# Refining an antibody against L-ectoine synthase

One aspartate on a strand of L-ectoine synthase, an enzyme from Actinomycetes, is approached by both chains of the antibody Fv studied here. An arginine lies two positions along, and more acidic residues sit on nearby strands.

Target sequence: MLVRTLDALRGTEHEVDWGNGISRRLLVARDGWGFTVTETEVLADTRSLLRYDNHWEACLCVGGAGTVESAAGRFEVRPGTLYAPARGEEHLLSSAHGLRLICVFNPALNGSEQHRLSAGRASSY

Starting Fv: VH: QVQLVQSGPEVKKPGTSMKISCKASGFTINNHFVQWVRQARGQRLEWIGWIDALNGETNYAQKFQERVTITRDMSTSTAYMELSSLRSEDTAVYYCAAPVQKEGYKYYWGQGTLVTVSS VL: DIQMTQSPSSLSASVGDRVTITCRASQSVGSTLNWYQQKPGRAPKLLIYAASRLASGVPSRFSGSGSGTDFTLTISSLQPEDFATYYCQQLSYTGRTFGQGTKLEIK

In silico complex, binder last:
């Protein structure tokens, strides 16, 4: 039985500041479950252009509010909203007040990926 | 170099309006939120409102809801804040601010605009 | 309508002292809270974002902690340039309320 808490991740290499937010990675590839679970904090007053070429992502909003926009349309994100971009689906994530998300990645992240949105406003894995 | 440059100081009579500009330099406001804050001499910072420059959506503090209008011009990368029905209590330094994620998460503030409301 | 209450309202301290300033929200703001430093005649400067994250270019003697309703700004070893007024701000709700400020004076 693997048990981890968010508090234990704070200040460790599992807490990654990616410019427009903070990713706290509860499961990574070396753990062996095949998928990653994160708590992702999206900072207030941010807008991030994202694309995940190598992973499916599903994000459940558990706090805050924002929007996600893609070629499919513009969707509100509130507590209880799940959004899931396909591999390679470019999407614009915006939040005036910040968001707290629980995200699942399939396949898992190795835990050290360059999730650097500030380097080009678009993140690609 | 990233900065926000505001219009110069103004002296206004009670009952009139004022409008302050906030021009972005070294970035565009088009994908950013721009907020407005004021501070009277010796008083706390007071949030006025914001604009989402991408879509023009605004939100205002309840205190200012009936008198404030925040706008932007995407072609000139400039935000505006207009306050109507001015009174002496509106005498303050007015600031614009925006977070810009160029070299990490950082709020950039304009230099401030003093607005004096006096007879 | 969220009230942000800072404590203390003013504080005198000596160079080298550890200084602690608190901020209390009238309801939960999660971790969406900023700390600012303001010197007379100047615009505010961001010190801490997301309650605990140090802003770029800010000395490591500054730190922030807390979530929900209770937040703390700490200066581990006060320097002469830290003479200023400090503000918290919640960004979780429309209204984006500032605390009333804490004036830090050097003895």
């Amino acid at each position: 039985m693997l048990v981890r808490t968010l508090d234990a991740l704070r200040g460790t290499e599992h807490e990654v500041d990616w410019g427009n937010g903070i990713s706290r990675r509860l499961l990574v590839a070396r753990d062996g479950w095949g998928f990653t679970v994160t708590e992702t904090e999206v900072l207030a007053d941010t807008r991030s252009l994202l694309r995940y070429d190598n992973h499916w992502e599903a994000c459940l909003c558990v706090g805050g509010a924002g929007t996600v926009e893609s070629a499919a349309g513009r969707f509100e994100v509130r507590p209880g909203t799940l959004y899931a971009p396909a591999r390679g689906e470019e999407h614009l994530l915006s939040s005036a007040h910040g968001l707290r998300l629980i995200c699942v990645f399939n396949p898992a992240l190795n835990g050290s990926e360059q999730h650097r949105l500030s380097a080009g406003r678009a993140s690609s894995y | 170099q990233v900065q926000l440059v505001q219009s110069g100081p103004e002296v206004k009579k009670p009952g009139t309006s004022m409008k302050i500009s906030c021009k972005a330099s070294g970035f565009t406001i088009n994908n950013h939120f721009v907020q407005w804050v004021r501070q009277a001499r010796g008083q706390r910072l007071e949030w006025i409102g914001w604009i989402d420059a991408l879509n023009g959506e605004t939100n205002y503090a309840q205190k200012f809801q009936e008198r404030v209008t925040i706008t932007r011009d995407m072609s000139t990368s400039t935000a505006y804040m207009e306050l109507s029905s001015l009174r002496s209590e509106d005498t303050a330094v007015y600031y614009c601010a925006a977070p810009v994620q160029k070299e990490g998460y950082k709020y950039y503030w304009g230099q401030g605009t003093l607005v004096t409301v006096s007879s | 309508d969220i009230q942000m209450t800072q404590s203390p309202s003013s504080l005198s301290a000596s160079v080298g002292d550890r200084v602690t300033i608190t901020c209390r929200a009238s309801q939960s703001v999660g971790s969406t809270l900023n700390w600012y430093q303001q010197k007379p005649g100047r615009a505010p400067k961001l010190l801490i974002y997301a309650a605990s994250r140090l802003a770029s270019g800010v000395p490591s003697r500054f730190s922030g902690s807390g979530s929900g309703t209770d937040f703390t700004l700490t200066i581990s070893s006060l320097q002469p340039e830290d003479f200023a007024t400090y503000y918290c701000q919640q960004l979780s709700y429309t209204g984006r309320t500032f605390g009333q400020g804490t004036k830090l004076e050097i003895k």

All structures and outcomes here are computed, and none has been checked by experiment. Residues are numbered sequentially along each chain, not by an antibody scheme. Antibody residues are marked heavy or light.

The aspartate is target Asp45, which forms a salt bridge with light Arg96 and a hydrogen bond with heavy Tyr107. The arginine, target Arg47, pairs with heavy Asp52. Each step below modifies the current lead, meaning the best design so far, and is compared with it.

## Step 1: Light Arg53

Tyrosine in place of light Arg53, in CDR-L2, leaves predicted binding about the same. The arginine forms salt bridges with target Glu15 and Asp17 and rests against Ile22. Tyrosine gives up the charge pairing but hydrogen-bonds to Glu15 and lies against both Glu15 and Ile22, which may compensate. The starting design remains the current lead.

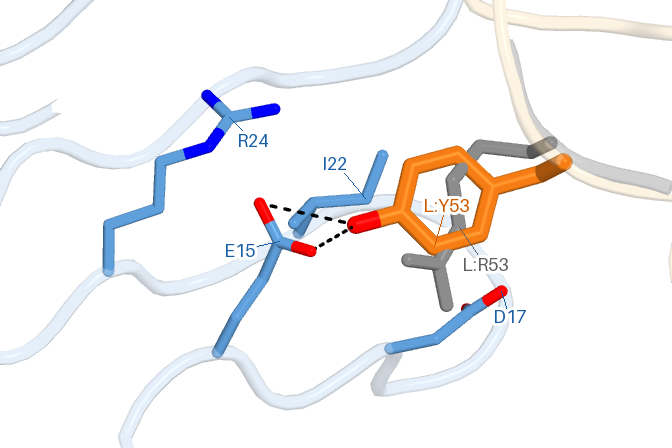
Tyrosine (orange) in place of light Arg53 (gray), with target Glu15, Asp17, Ile22 and Arg24 (blue). Dashes in these pictures mark polar contacts in a single prediction; the text goes by what most predictions agree on, which may be fewer bonds.

## Step 2: Heavy Asp52 and light Ala50

Glutamine in place of heavy Asp52, together with asparagine in place of light Ala50, is predicted to destabilize the complex severely. The model no longer places the antibody reliably. Asp52, in CDR-H2, supplies a salt bridge to target Arg47 that a neutral amide cannot. Ala50, in CDR-L2, only grazes target Ile22, Glu41 and Leu43, though a larger residue might crowd them. Either substitution could be responsible, and neither is kept.

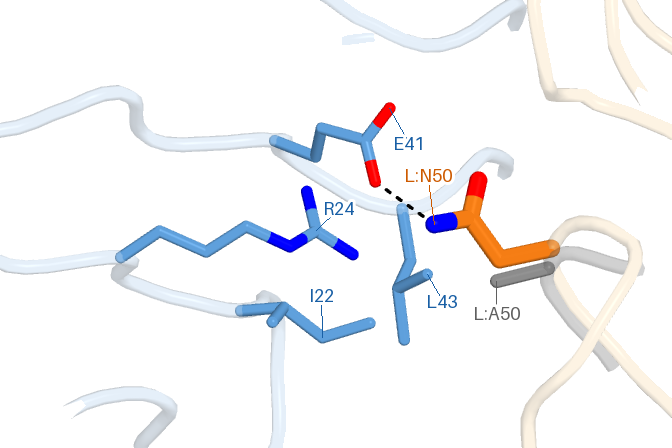
Asparagine in place of light Ala50, with target Ile22, Arg24, Glu41 and Leu43.

## Step 3: Heavy Gln101 and light Arg53

With tyrosine in place of heavy Gln101 and asparagine in place of light Arg53, the modelled interaction gets weaker. In CDR-H3, the glutamine rests against target Asn20, whereas the tyrosine meets Gly19. On the light chain, asparagine retains contact with target Ile22 but loses Glu15 and Asp17. It may be too short to compensate as tyrosine seems to in step 1, but the paired substitutions cannot be judged separately. Both are dropped.

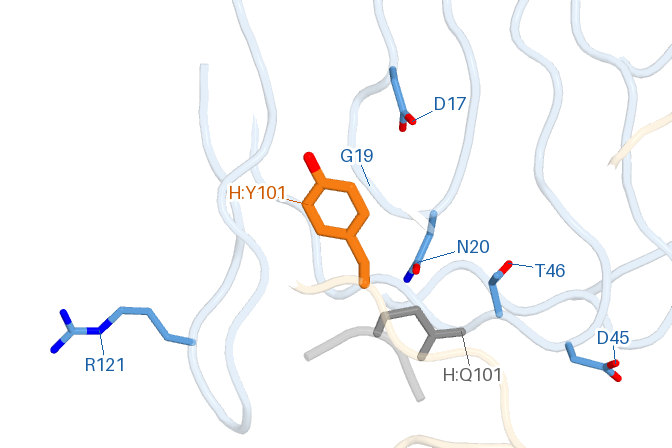
Tyrosine in place of heavy Gln101, with target residues including Gly19, Asn20, Asp45 and Thr46.

## Step 4: Light Ser31

Threonine in place of light Ser31, in CDR-L1, has an essentially neutral predicted effect. Both side chains offer a hydroxyl to target Glu41. Threonine also hydrogen-bonds to target Arg100, and heavy Gln101 picks up contact with target Gly19, but these additions bring no clear benefit. Serine stays.

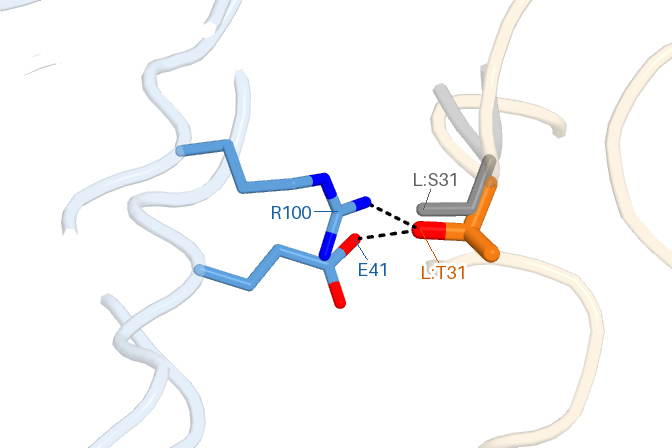
Threonine in place of light Ser31, with target Glu41 and Arg100.

## Step 5: Heavy Gln35

Arginine in place of heavy Gln35, in CDR-H1, makes the antibody far less likely to bind, by the model. The glutamine only brushes target Asp45, and the variant has no dependable bound arrangement. A positive charge near an aspartate looks attractive, but Asp45 already pairs with light Arg96. Another long cation probably finds too little room. The current lead is unchanged.

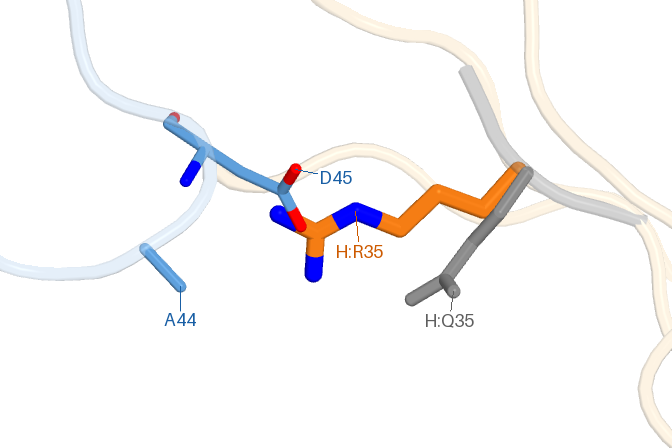
Arginine in place of heavy Gln35, laid onto the earlier design's pose, with target Ala44 and Asp45.

## Step 6: Heavy Leu54

Aspartate in place of heavy Leu54, in CDR-H2, is predicted to weaken binding. Leucine lies against target Arg47, and aspartate keeps that contact while adding a salt bridge. Elsewhere, heavy Gln35 gains a hydrogen bond to target Asp45, and heavy Gln101 touches target Gly19.

These gains do not explain the result. Possibly, stripping water from another carboxylate near heavy Asp52 costs more than the bridge returns. Leucine is retained.

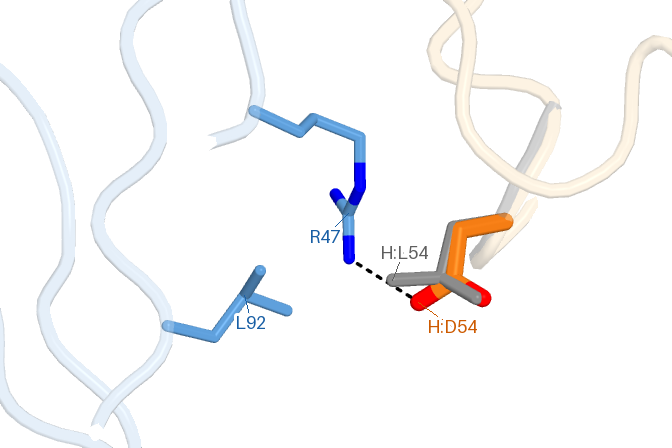
Aspartate in place of heavy Leu54, with target Arg47 and Leu92.

## Step 7: Heavy Phe33

For tyrosine in place of heavy Phe33, the predicted effect is strongly negative. This CDR-H1 ring nestles among target Asp45, Arg47, Ser95 and Ala96, while the variant cannot be positioned with confidence. Tyrosine adds only a hydroxyl, which suggests a snug space with no room or partner for it. Phenylalanine stays.

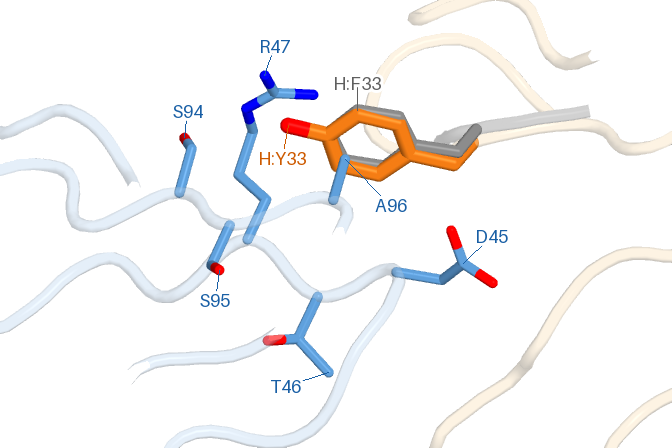
Tyrosine in place of heavy Phe33, with target residues including Asp45, Arg47, Ser95 and Ala96.

## Step 8: Heavy Asp52

Leucine in place of heavy Asp52 is predicted to weaken binding greatly. Leucine cannot form the salt bridge to target Arg47, and the model settles on no convincing complex. Unlike step 2, this isolates the position. Both results fit the inference that Arg47 needs a negative partner here, and the current lead keeps its aspartate.

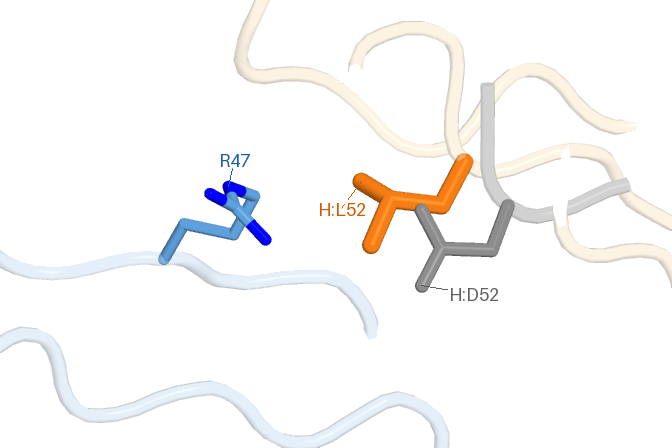
Leucine in place of heavy Asp52, with target Arg47.

## Step 9: Heavy Tyr107

With threonine in place of heavy Tyr107, in CDR-H3, the modelled interaction gets much weaker. Tyrosine hydrogen-bonds to target Asp45, whereas the variant's placement is too uncertain to assign contacts. Threonine also carries a hydroxyl, but probably cannot reach as far, and the missing ring may have supported the loop. The substitution is discarded.

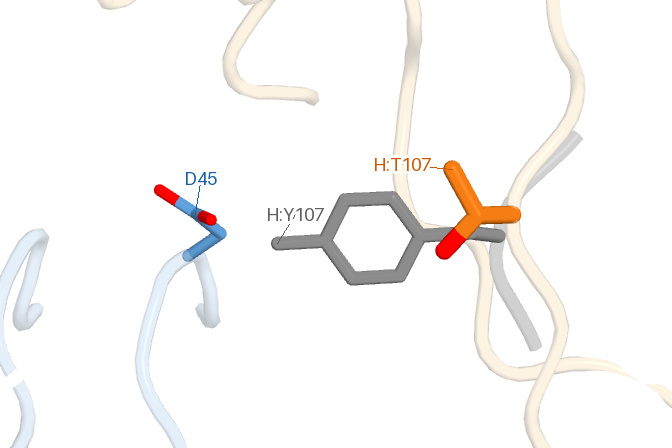
Threonine in place of heavy Tyr107, with target Asp45.

## Step 10: Heavy Pro99

Tyrosine in place of heavy Pro99, in CDR-H3, is predicted to stabilize the complex. Proline touches only target Asp45. Tyrosine extends that contact to Thr46 and hydrogen-bonds to Asn20 and the backbone of Gly19. A longer side chain plausibly fills space that proline leaves open. This variant becomes the current lead.

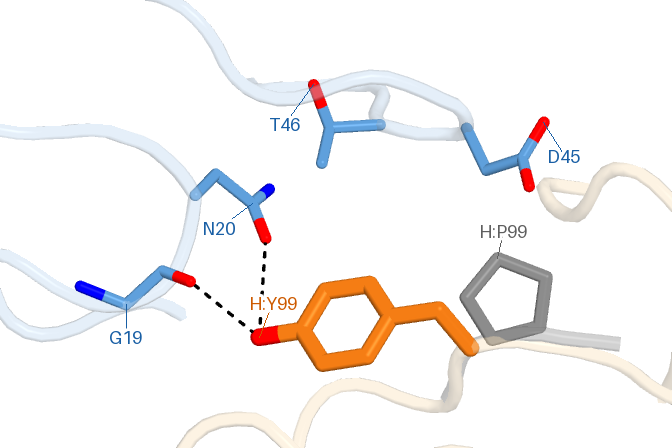
Tyrosine in place of heavy Pro99, with target Gly19, Asn20, Asp45 and Thr46.

## Step 11: Heavy His32

Tyrosine in place of heavy His32, in CDR-H1, is predicted to destabilize the complex. Either ring makes only glancing contact with target Arg47, but neighbouring heavy Asn31 stops resting against that arginine. The larger ring may nudge the loop, though the contacts offer little firm explanation. Histidine stays.

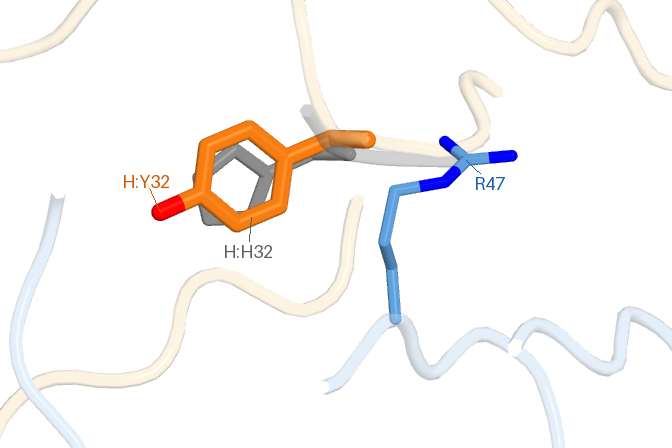
Tyrosine in place of heavy His32, with target Arg47.

## Step 12: Heavy Asn31

The modelled interaction holds roughly steady with aspartate in place of heavy Asn31, in CDR-H1. The backbone hydrogen bond to target Arg47 survives, but the snug contact with it goes and no salt bridge forms. Heavy Gln101 also loses a hydrogen bond to target Asn20. Position 31 seems to work mainly through its backbone, which would explain the tolerance. The current lead keeps asparagine.

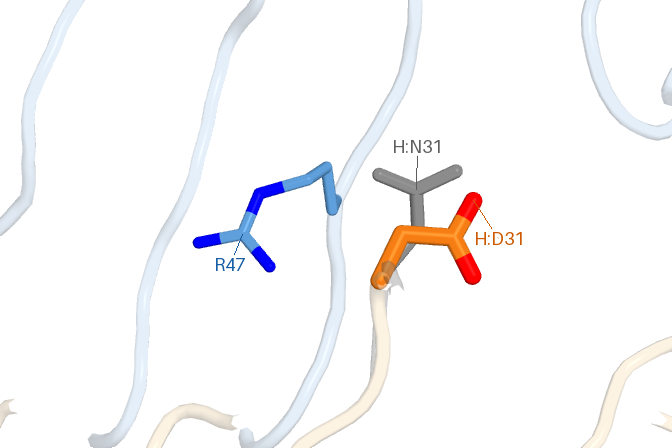
Aspartate in place of heavy Asn31, with target Arg47.

## Step 13: Heavy Tyr99 and Lys102

Methionine in place of heavy Tyr99, combined with isoleucine in place of heavy Lys102, is predicted to strengthen binding. Methionine stays against target Asp45 and Thr46 but gives up tyrosine's hydrogen bonds to Gly19 and Asn20. Position 102, also in CDR-H3, has no persistent target contact before or after.

Meanwhile, heavy Gln101 gains a hydrogen bond to the target Gly19 backbone, heavy Tyr105 settles against target Thr46, and light Ser31 hydrogen-bonds to target Arg100. Flexible methionine may let its neighbours fit better, or isoleucine may reshape the loop, so neither can take sole credit. Both pass into the new current lead.

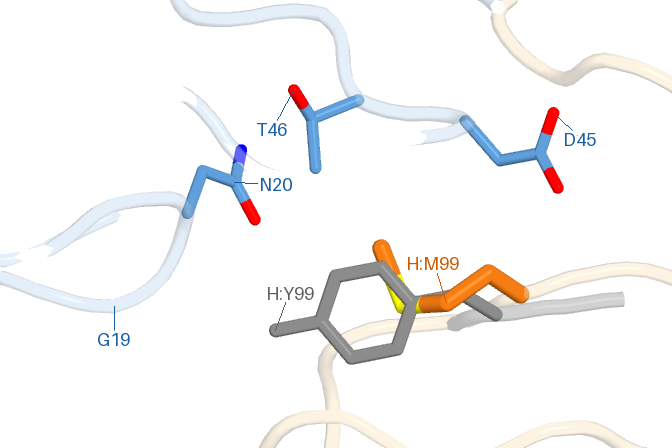
Methionine in place of heavy Tyr99, with target Gly19, Asn20, Asp45 and Thr46.

## Step 14: Heavy Leu54

Glutamate in place of heavy Leu54 leaves the antibody less likely to bind, by the model. Leucine's contact with target Arg47 disappears, and the new carboxylate sits near the like charge of target Glu69. Heavy Glu57 loses a salt bridge to target Arg74, although heavy Trp50 gains contact with target His97. Together with step 6, this suggests that a nonpolar side chain suits the position better than an acid. Leucine stays.

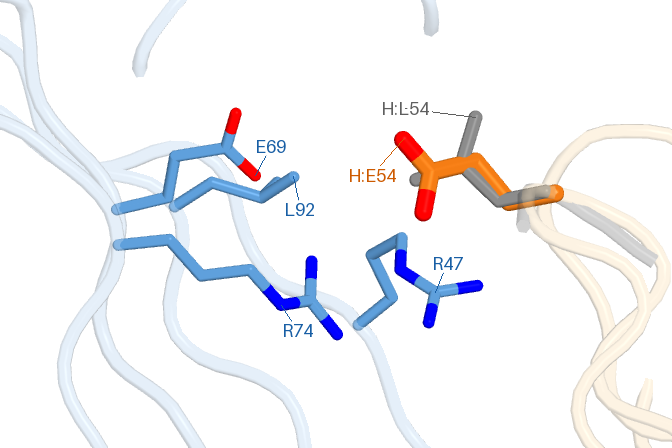
Glutamate in place of heavy Leu54, with target Arg47, Glu69, Arg74 and Leu92.

## The resulting design

The best design comes from step 13, with methionine in place of the original heavy Pro99 and isoleucine in place of heavy Lys102. It is predicted to bind far better than the starting Fv, through a confidently modelled interface.

Final Fv: VH: QVQLVQSGPEVKKPGTSMKISCKASGFTINNHFVQWVRQARGQRLEWIGWIDALNGETNYAQKFQERVTITRDMSTSTAYMELSSLRSEDTAVYYCAAMVQIEGYKYYWGQGTLVTVSS VL: DIQMTQSPSSLSASVGDRVTITCRASQSVGSTLNWYQQKPGRAPKLLIYAASRLASGVPSRFSGSGSGTDFTLTISSLQPEDFATYYCQQLSYTGRTFGQGTKLEIK

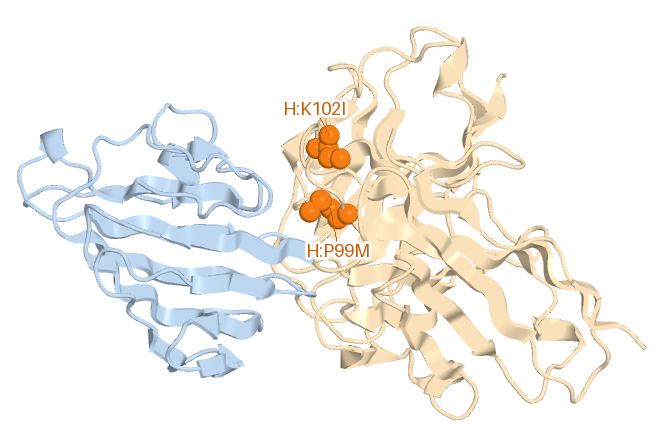
The whole final complex, with the target pale blue, the antibody pale orange and the side chains that differ from the start as orange spheres.

## What this target wants

The predictions favor a close fit around target Asp45 and Arg47. That means phenylalanine at heavy 33, an acid at heavy 52, nonpolar leucine at heavy 54 and the long reach of tyrosine at heavy 107. At heavy 99, they favor a longer side chain than proline, covering target Asp45 and Thr46, with methionine alongside heavy Ile102 faring best.

Light Arg96, heavy Tyr105 and light Tyr49 also make interface contacts, but no step tests them. There is more freedom elsewhere: light 31 accepts either small hydroxyl residue, light 53 arginine or tyrosine, and heavy 31 asparagine or aspartate.

The predictions argue against arginine at heavy 35, tyrosine at heavy 32 or 33, and acids at heavy 54. An opposite charge nearby on the target is not, by itself, enough reason to add a charged residue.